Mutating an antibody Fv against a Paramecium ubiquitin-like protein

The starting design is an antibody Fv whose heavy chain (HC) and light chain (LC) loops sit against a helix and neighbouring loops of a ubiquitin-like domain-containing protein from Paramecium. All structures and binding changes here are model predictions, not observations.

Target: MIIYGAFDKKFSNNRINMKPFQVDISPNSTIEELKILITLQFTNLSLEEFDILNSQGIRQREISSVQGLYQERQDVIQIFVANSSNLNAACCNLI

Starting design: VH: QVQLQQSGAEVKKPGSSVKVSCKASGGSFRKYLISWVRQAPGQGLEWMGGIIPILGLENYAQKFQGRVTITADESTSTAYMELSSLRSEDTAVYYCAQEGHAWSERDYWGKGTLVTVSS VL: SYVLTQPPSASGTPGQRVAISCSGSNSNDEDITVHWYQQLPGAAPKLLIYSNNRRPSGVPDRFSGSNSGTSASLAISRLQSEDEADYYCAAWDVSTLTWVFGGGTKVTVL

This is the structural model for those sequences.
């Protein structure tokens, strides 16, 4: 399946050319595997600094299937790359 | 703290094969690029190839295509490099290294394995 | 394929500044991103600078990196005798998904 990716508007890493990208991946692959494939296209992007958002801005868990990114009403499977620090609530308030 | 432990030195005859192991401990193995880099005596570093175990994704430098096979066993956290059709110019120290695609300060190297090819 | 070119040697006296160039050549328009490795005599390589100009914890601030276009530079300020080593630049080639190393630069402290 072809996934179209873009960097979230708030993404901050000035070492990266934040251009839109594509990933061809099996629907049975995990979000973790998707993240690894993304890092191969961007020389200054580490696994630990970003999360995957679906087209509605919802963070995807690494163990989830990529197939869960599909939404029936969409012609294109769109994801966003967001800084993990931008997605975290205050650490101690979540427990 | 990842530690990479390599197999011991080997002496081989021309035309044979060698298989060097690299066991990772103390961290995640499966999601990072495991590279093999060699250094002939008095020469520079030469990247041979690598594997990302979780993807089964292997890539090789063009010079080694067809002679090198890199594999990984996630159950033992061990990577292997096998070089076939050995020649005297393959005499080198062979390093394994974990890092590269993650673009972080984390970079771990084995101590190297001397492979000597002589008749 | 991508080729990284370094001078074979560089030298300086203690306290001076030494710079090592790393020039890339490929068919792509991408700006170069390099990492620098130090190899002391008889040791495995050690990451010295990553992502052009970032220092790992424990690397002295007298080591610095920079880049411009397809060229990068490692600078050693306040040169010390323990800096006598071989220095390699390396880059990830996104078109082939392979690492490339430069030929290395032997730094001598006079």
């Amino acid at each position: 399946m072809i996934i179209y990716g873009a960097f979230d508007k708030k993404f901050s890493n000035n070492r990266i050319n934040m251009k839109p990208f594509q990933v061809d991946i099996s629907p049975n692959s995990t979000i973790e595997e998707l993240k690894i494939l993304i890092t191969l296209q961007f020389t200054n992007l580490s696994l630990e600094e970003f999360d995957i958002l679906n087209s509605q801005g919802i963070r995807q868990r690494e163990i989830s299937s990529v197939q869960g990114l599909y939404q029936e009403r969409q012609d294109v499977i769109q994801i966003f790359v967001a800084n993990s620090s931008n997605l975290n609530a205050a650490c101690c308030n979540l427990i | 703290q990842v530690q990479l432990q390599q197999s011991g030195a080997e002496v081989k005859k021309p035309g044979s094969s060698v298989k060097v192991s690299c066991k990772a401990s103390g961290g995640s193995f499966r999601k990072y690029l495991i590279s093999w880099v060699r250094q002939a005596p008095g020469q520079g570093l030469e990247w041979m190839g690598g594997i990302i175990p979780i993807l089964g994704l292997e890539n090789y430098a063009q010079k080694f295509q067809g002679r090198v096979t890199i594999t990984a066993d996630e159950s033992t956290s061990t990577a292997y490099m096998e070089l076939s059709s050995l020649r005297s110019e393959d005499t080198a120290v062979y390093y394994c290294a974990q890092e590269g695609h993650a673009w972080s300060e984390r970079d771990y190297w084995g101590k190297g394995t001397l492979v000597t090819v002589s008749s | 394929s991508y080729v990284l070119t370094q001078p074979p040697s560089a030298s300086g006296t203690p306290g001076q500044r030494v710079a090592i160039s790393c020039s890339g050549s490929n068919s792509n328009d991408e700006d170069i991103t390099v990492h620098w490795y130090q190899q002391l005599p008889g040791a495995a390589p050690k990451l010295l600078i990553y992502s052009n100009n970032r220092r790992p914890s424990g690397v002295p601030d007298r080591f610095s990196g920079s880049n411009s276009g397809t060229s990068a530079s490692l600078a050693i300020s306040r040169l010390q005798s323990e800096d006598e080593a071989d220095y390699y630049c390396a880059a990830w080639d996104v078109s082939t998904l392979t690492w490339v190393f430069g030929g290395g630069t032997k730094v001598t402290v006079l």

Numbering is sequential along each chain. Binder residues carry HC or LC, and unprefixed residues are the target's. HC R30 forms a salt bridge with E32, CDR-H2 lies along E32 through L40, CDR-H3 reaches L40 through L45, and the LC meets L40 and T43. Each design is compared with the parent sequence, the best so far.

Problem: LC T33 hydrogen-bonds to T43, LC R54 sits near the like-charged R15, and LC V94 grazes L40, Q41 and T43. Does LC T33→Y + LC R54→W + LC V94→L cost us any predicted binding?

Solution: Yes, a great deal. The model cannot place this design reliably. All three side chains grow, so crowding is possible, but no contacts are available to confirm it.

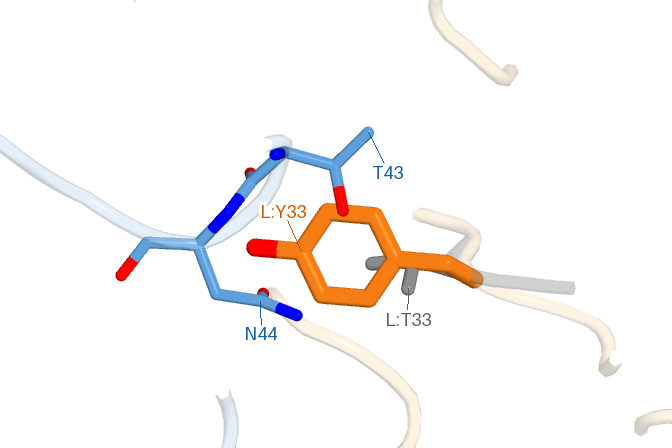
LC T33→Y near T43 and N44, overlaid on the parent's pose, with the old side chain gray, the new one orange and target residues blue. In every panel, a dashed line is a polar contact in that particular model; the text goes by what most predictions agree on, which may be fewer bonds.

Problem: HC A102 lightly touches L45 through L47, LC W92 rests on L40 and hydrogen-bonds to its backbone, and LC V94 skims the target. Is HC A102→M + LC W92→E + LC V94→I predicted to bind more strongly or more weakly than the parent?

Solution: Far more weakly, with no dependable pose. Putting a charge against hydrophobic L40 is one plausible cause.

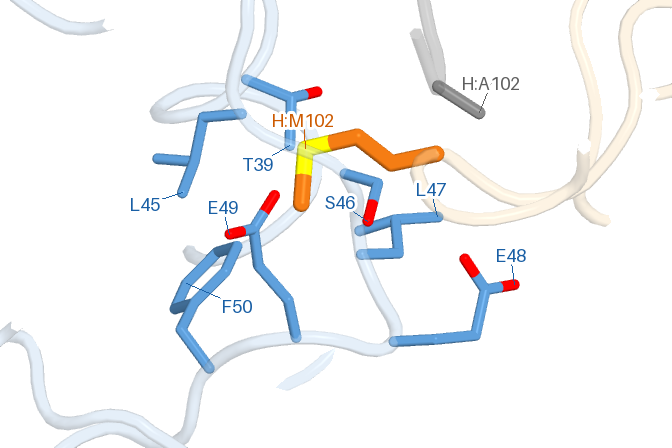
HC A102→M near L45, S46 and L47, overlaid on the parent's pose.

Problem: HC K31 grazes E32, I36 and L47. HC W103 covers T43 through L45 and hydrogen-bonds to the F42 and T43 backbone, while LC V94 makes only glancing contact. Is HC K31→R + HC W103→N + LC V94→T deleterious to predicted binding?

Solution: No; it is advantageous, and this design becomes the parent. HC R31 forms salt bridges with E32 and E62, despite nearby K35. HC N103 hydrogen-bonds with S46 and E49, and LC T94 settles against Q41 and F42. Arginine's broad charged tip may suit the paired glutamates, though the three mutations share the credit.

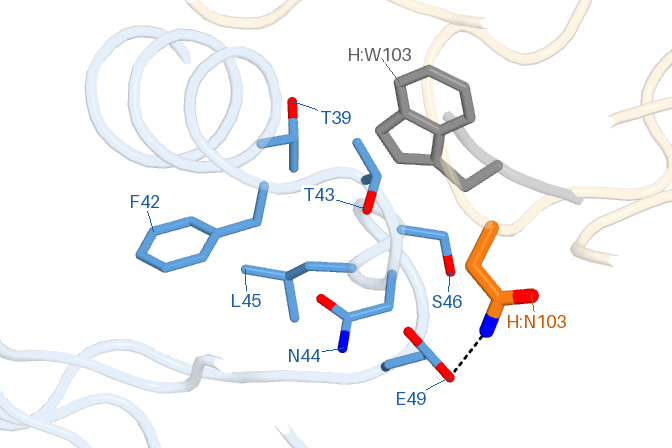
HC W103→N with F42 through S46 and E49.

Problem: HC L57 brushes L40, LC T33 hydrogen-bonds to T43, and HC G100 and LC S95 make no lasting contact. What is the predicted effect of HC L57→M + HC G100→H + LC T33→N + LC S95→N on binding?

Solution: Positive, so all four are carried forward. HC M57 lies against L40, HC H100 reaches S46, and LC N33 bonds to the T43 backbone, while LC N95 stays clear of the target. HC H101 gains a hydrogen bond to the T39 backbone and HC A102 meets N44. Fuller coverage of this surface probably helps.

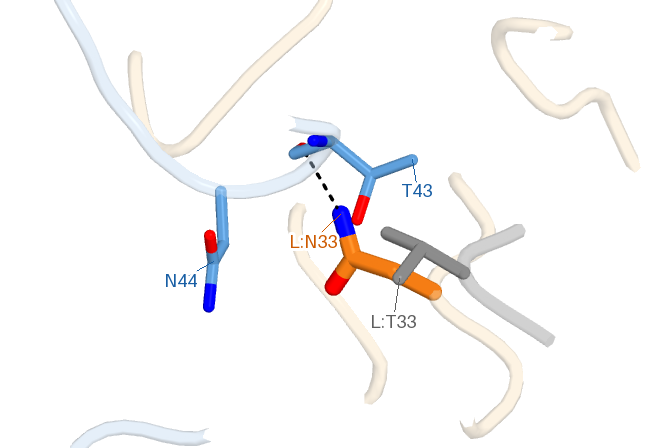
LC T33→N beside T43 and N44.

Problem: HC Y32 hydrogen-bonds to E48, HC L55 nestles against E33, I36 and L37, and HC R106 has no steady partner. How would you characterise the predicted impact of HC Y32→L + HC L55→K + HC R106→Y on the bound state?

Solution: It is greatly destabilised, and no reliable pose emerges. Leucine cannot make the E48 bond, and lysine brings charge to a largely hydrophobic patch; either could matter.

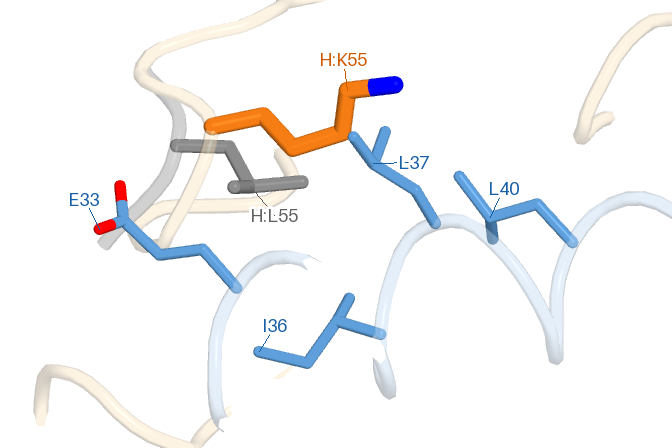
HC L55→K near E33, I36 and L37, overlaid on the parent's pose.

Problem: HC I54 leans against E32 and E33. Does HC I54→K cost us any predicted binding?

Solution: Yes, binding is expected to weaken. Lysine touches E33 and I36 but forms no salt bridge, and CDR-H3 loses contacts with T39 and N44. Isoleucine's shape appears to matter more here than an opposite charge.

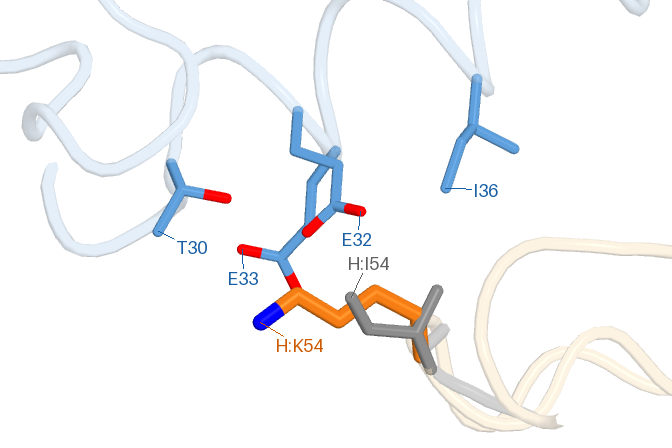
HC I54→K with E32, E33 and I36.

Problem: LC W92 holds L40 through nonpolar contact and a backbone hydrogen bond. Is LC W92→Y modelled as a stronger binder than the parent, or a weaker one?

Solution: A much weaker one. Tyrosine meets T43 instead of L40, and LC N33 loses its hold on T43. Tryptophan's broad ring and NH donor seem to make a fit that another aromatic cannot copy.

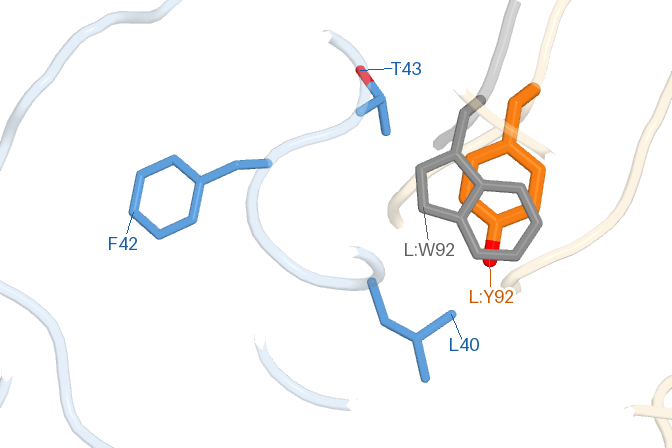
LC W92→Y with L40, F42 and T43.

Problem: HC R31 pairs with E32 and E62, HC I52 contacts I36 and L40, HC L55 spans E33, I36 and L37, and LC D31 grazes I16 and N17. Is HC R31→L + HC I52→V + HC L55→I + LC D31→T predicted to be deleterious to binding?

Solution: Yes, strongly. HC L31 touches E32 and I36 without salt bridges, HC V52 hardly reaches its partners, and HC I55 loses I36. LC T31 does meet I16, but the lost charge pairs and looser packing likely outweigh that.

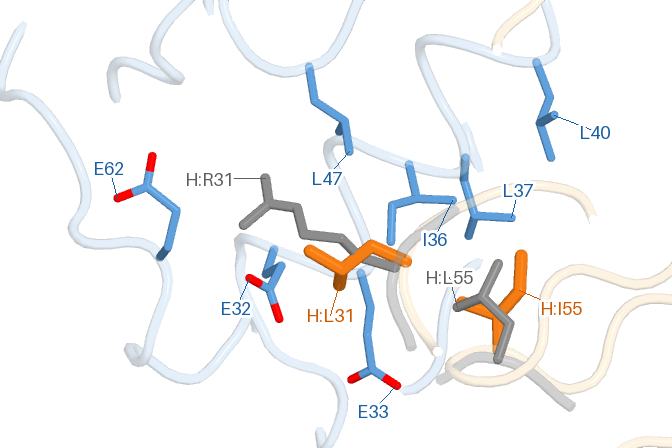
HC R31→L and HC L55→I with E32, I36, L37 and E62.

Problem: HC I54 contacts E32 and E33, HC H101 holds T39 and L40, HC A102 touches N44 and L45, and LC N33 bonds to T43. What does HC I54→F + HC H101→R + HC A102→L + LC N33→S do to predicted binding?

Solution: The effect is strongly negative, and the pose shifts. HC F54 keeps only E33, HC R101 moves to L47, HC L102 just brushes T39, and HC R31 loses E62. LC S33 retains the T43 bond, so the larger HC side chains are the likelier culprits.

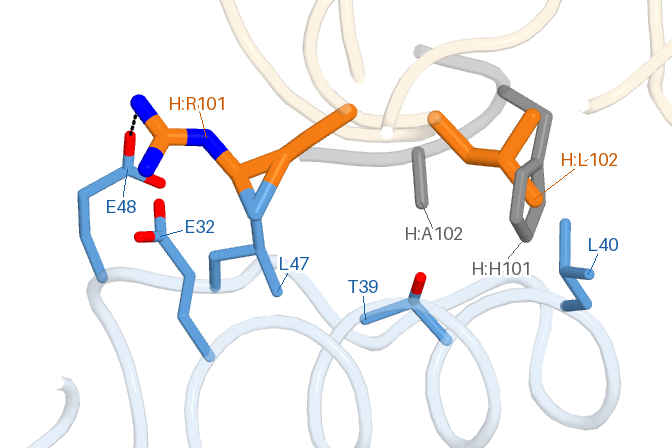
HC H101→R and HC A102→L near T39, L40 and L47, with the parent overlaid on the new pose.

Problem: HC D107, in CDR-H3, makes no persistent target contact. How is HC D107→N expected to affect the bound state?

Solution: It is stabilised, and this design becomes the parent. Asparagine makes no contact either, but HC H101 gains T43, HC A102 gains S46, and HC N103 bonds to E48. HC H101's packing against T39 and LC N33's backbone bond are lost. The benefit is presumably indirect, through loop shape or less negative charge facing an acidic site.

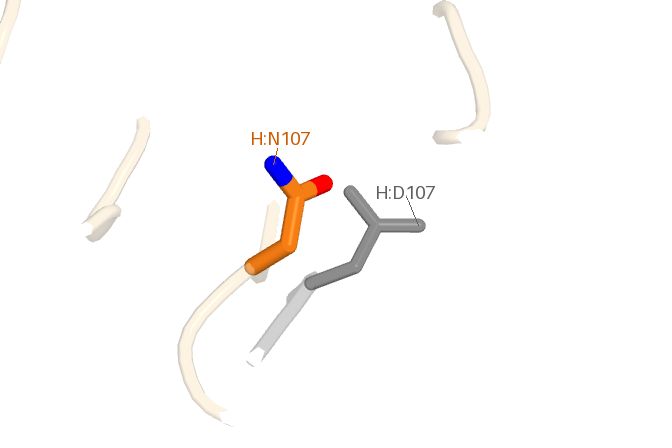
HC D107→N, with no target residue close enough to draw.

Problem: HC Y32 and HC N103 both hydrogen-bond to E48, the tyrosine also touches L47, and HC I52 sits on I36 and L40. Does HC Y32→F + HC I52→A + HC N103→L cost us any predicted binding?

Solution: Yes, heavily. HC F32 and HC A52 lose contact, HC L103 lies along N44 through S46, and HC H101 loses its backbone bonds to the target. A new salt bridge from HC R106 to E48 apparently cannot make up for these losses.

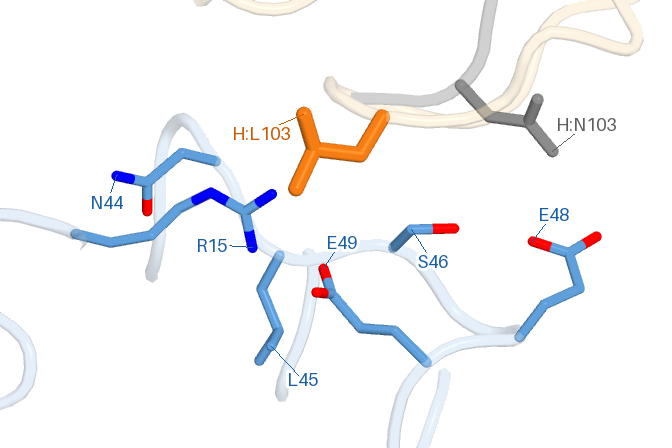
HC N103→L with N44, L45, S46 and E48.

Problem: HC R31 and HC Y32 engage E32, E62 and E48, while HC I54 and HC L55 line the helix. Should HC R31→Y + HC Y32→H + HC I54→L + HC L55→A be a stronger or weaker predicted binder than the parent?

Solution: Far weaker, with its placement uncertain. Removing the arginine's charge while shrinking HC L55 may undo two anchors at once.

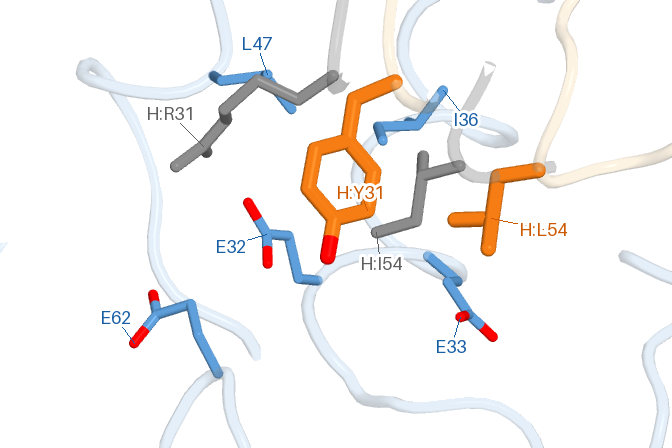
HC R31→Y and HC I54→L with E32, E33 and E62.

Problem: HC I52, HC I54 and HC L55 cover the helix from E32 to L40, and LC N33 bonds to T43. Is HC I52→L + HC I54→L + HC L55→I + LC N33→D deleterious to modelled binding?

Solution: Yes, severely. Most helix contacts persist, and LC D33 adds a salt bridge with R15. However, HC I55 loses L37, HC R30 loses E32, and HC H101 loses L40. Altered branching may disturb the fit, though the contacts hardly explain so large a drop.

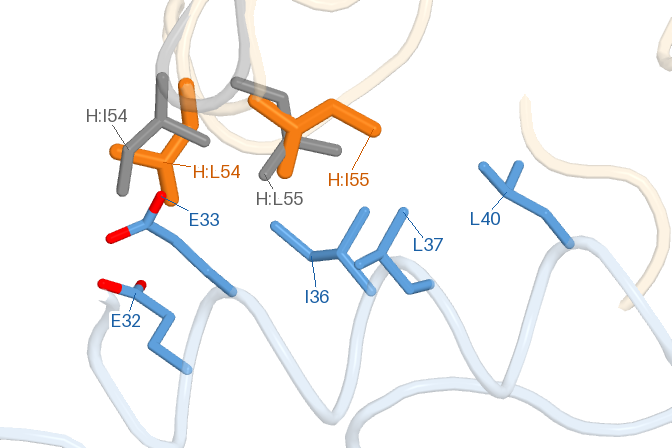
HC L55→I and HC I54→L with E32, E33, I36 and L37.

Problem: HC H100 bonds to T39 and touches S46, LC N33 bonds to T43, and LC T94 contacts Q41 and F42. What is the predicted effect of HC H100→W + LC N33→H + LC T94→H on binding?

Solution: Strongly negative. HC W100 and LC H33 still touch the target but lose those hydrogen bonds, and LC H94 only skims it. CDR-H3 contacts rearrange, suggesting that the larger rings fit poorly.

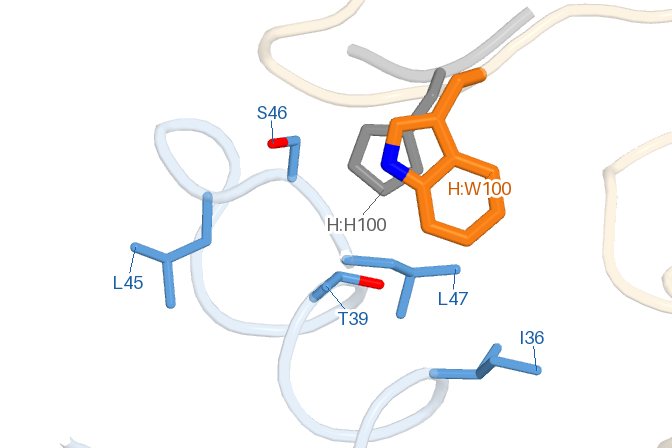
HC H100→W with T39, S46 and L47.

Problem: HC I54 contacts E32 and E33, LC E30 grazes N17 and T43, and LC L97 rests on L40. How would you characterise the computed impact of HC I54→H + LC E30→Q + LC L97→Y on the bound state?

Solution: It is greatly destabilised. HC H54 hydrogen-bonds to E33, LC Q30 loses contact, and LC Y97 keeps L40. HC H101 loses L40 and its F42 bond, perhaps displaced by the added bulk.

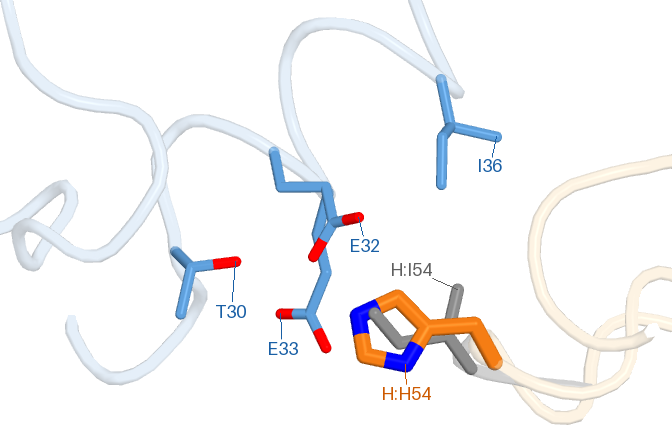
HC I54→H with E32, E33 and I36.

The best design carries HC K31→R + HC L57→M + HC G100→H + HC W103→N + HC D107→N + LC T33→N + LC V94→T + LC S95→N. It has a confidently modelled interface and is predicted to bind far better than the start.

Final design: VH: QVQLQQSGAEVKKPGSSVKVSCKASGGSFRRYLISWVRQAPGQGLEWMGGIIPILGMENYAQKFQGRVTITADESTSTAYMELSSLRSEDTAVYYCAQEHHANSERNYWGKGTLVTVSS VL: SYVLTQPPSASGTPGQRVAISCSGSNSNDEDINVHWYQQLPGAAPKLLIYSNNRRPSGVPDRFSGSNSGTSASLAISRLQSEDEADYYCAAWDTNTLTWVFGGGTKVTVL

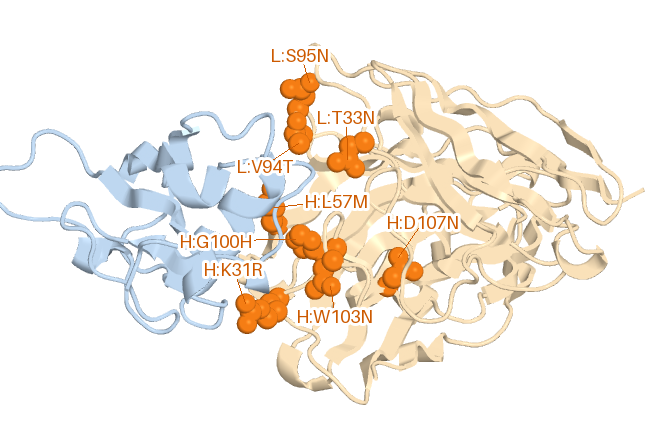
The final complex, with the target pale blue, the binder pale orange and the mutated side chains as orange spheres.

The predictions favor a hydrophobic cover over I36, L37 and L40, supplied by HC I52, HC L55, HC M57, LC W92 and LC L97, with HC I54 alongside. LC W92 and HC I54 have the clearest support, since replacing either alone lowers predicted binding. Around that core, they favor arginines at HC 30 and 31 for E32 and E62, and hydrogen-bond donors at HC 32 and 103 for E48. The stretch from T39 to S46 suits histidines at HC 100 and 101 and compact side chains at HC 102, LC 33 and LC 94, while HC 107 does better as neutral asparagine. They disfavor designs that reshape or add charge to the CDR-H2 hydrophobes, strip those polar partners, or add bulk at the compact positions, though most of that evidence comes from combined mutations.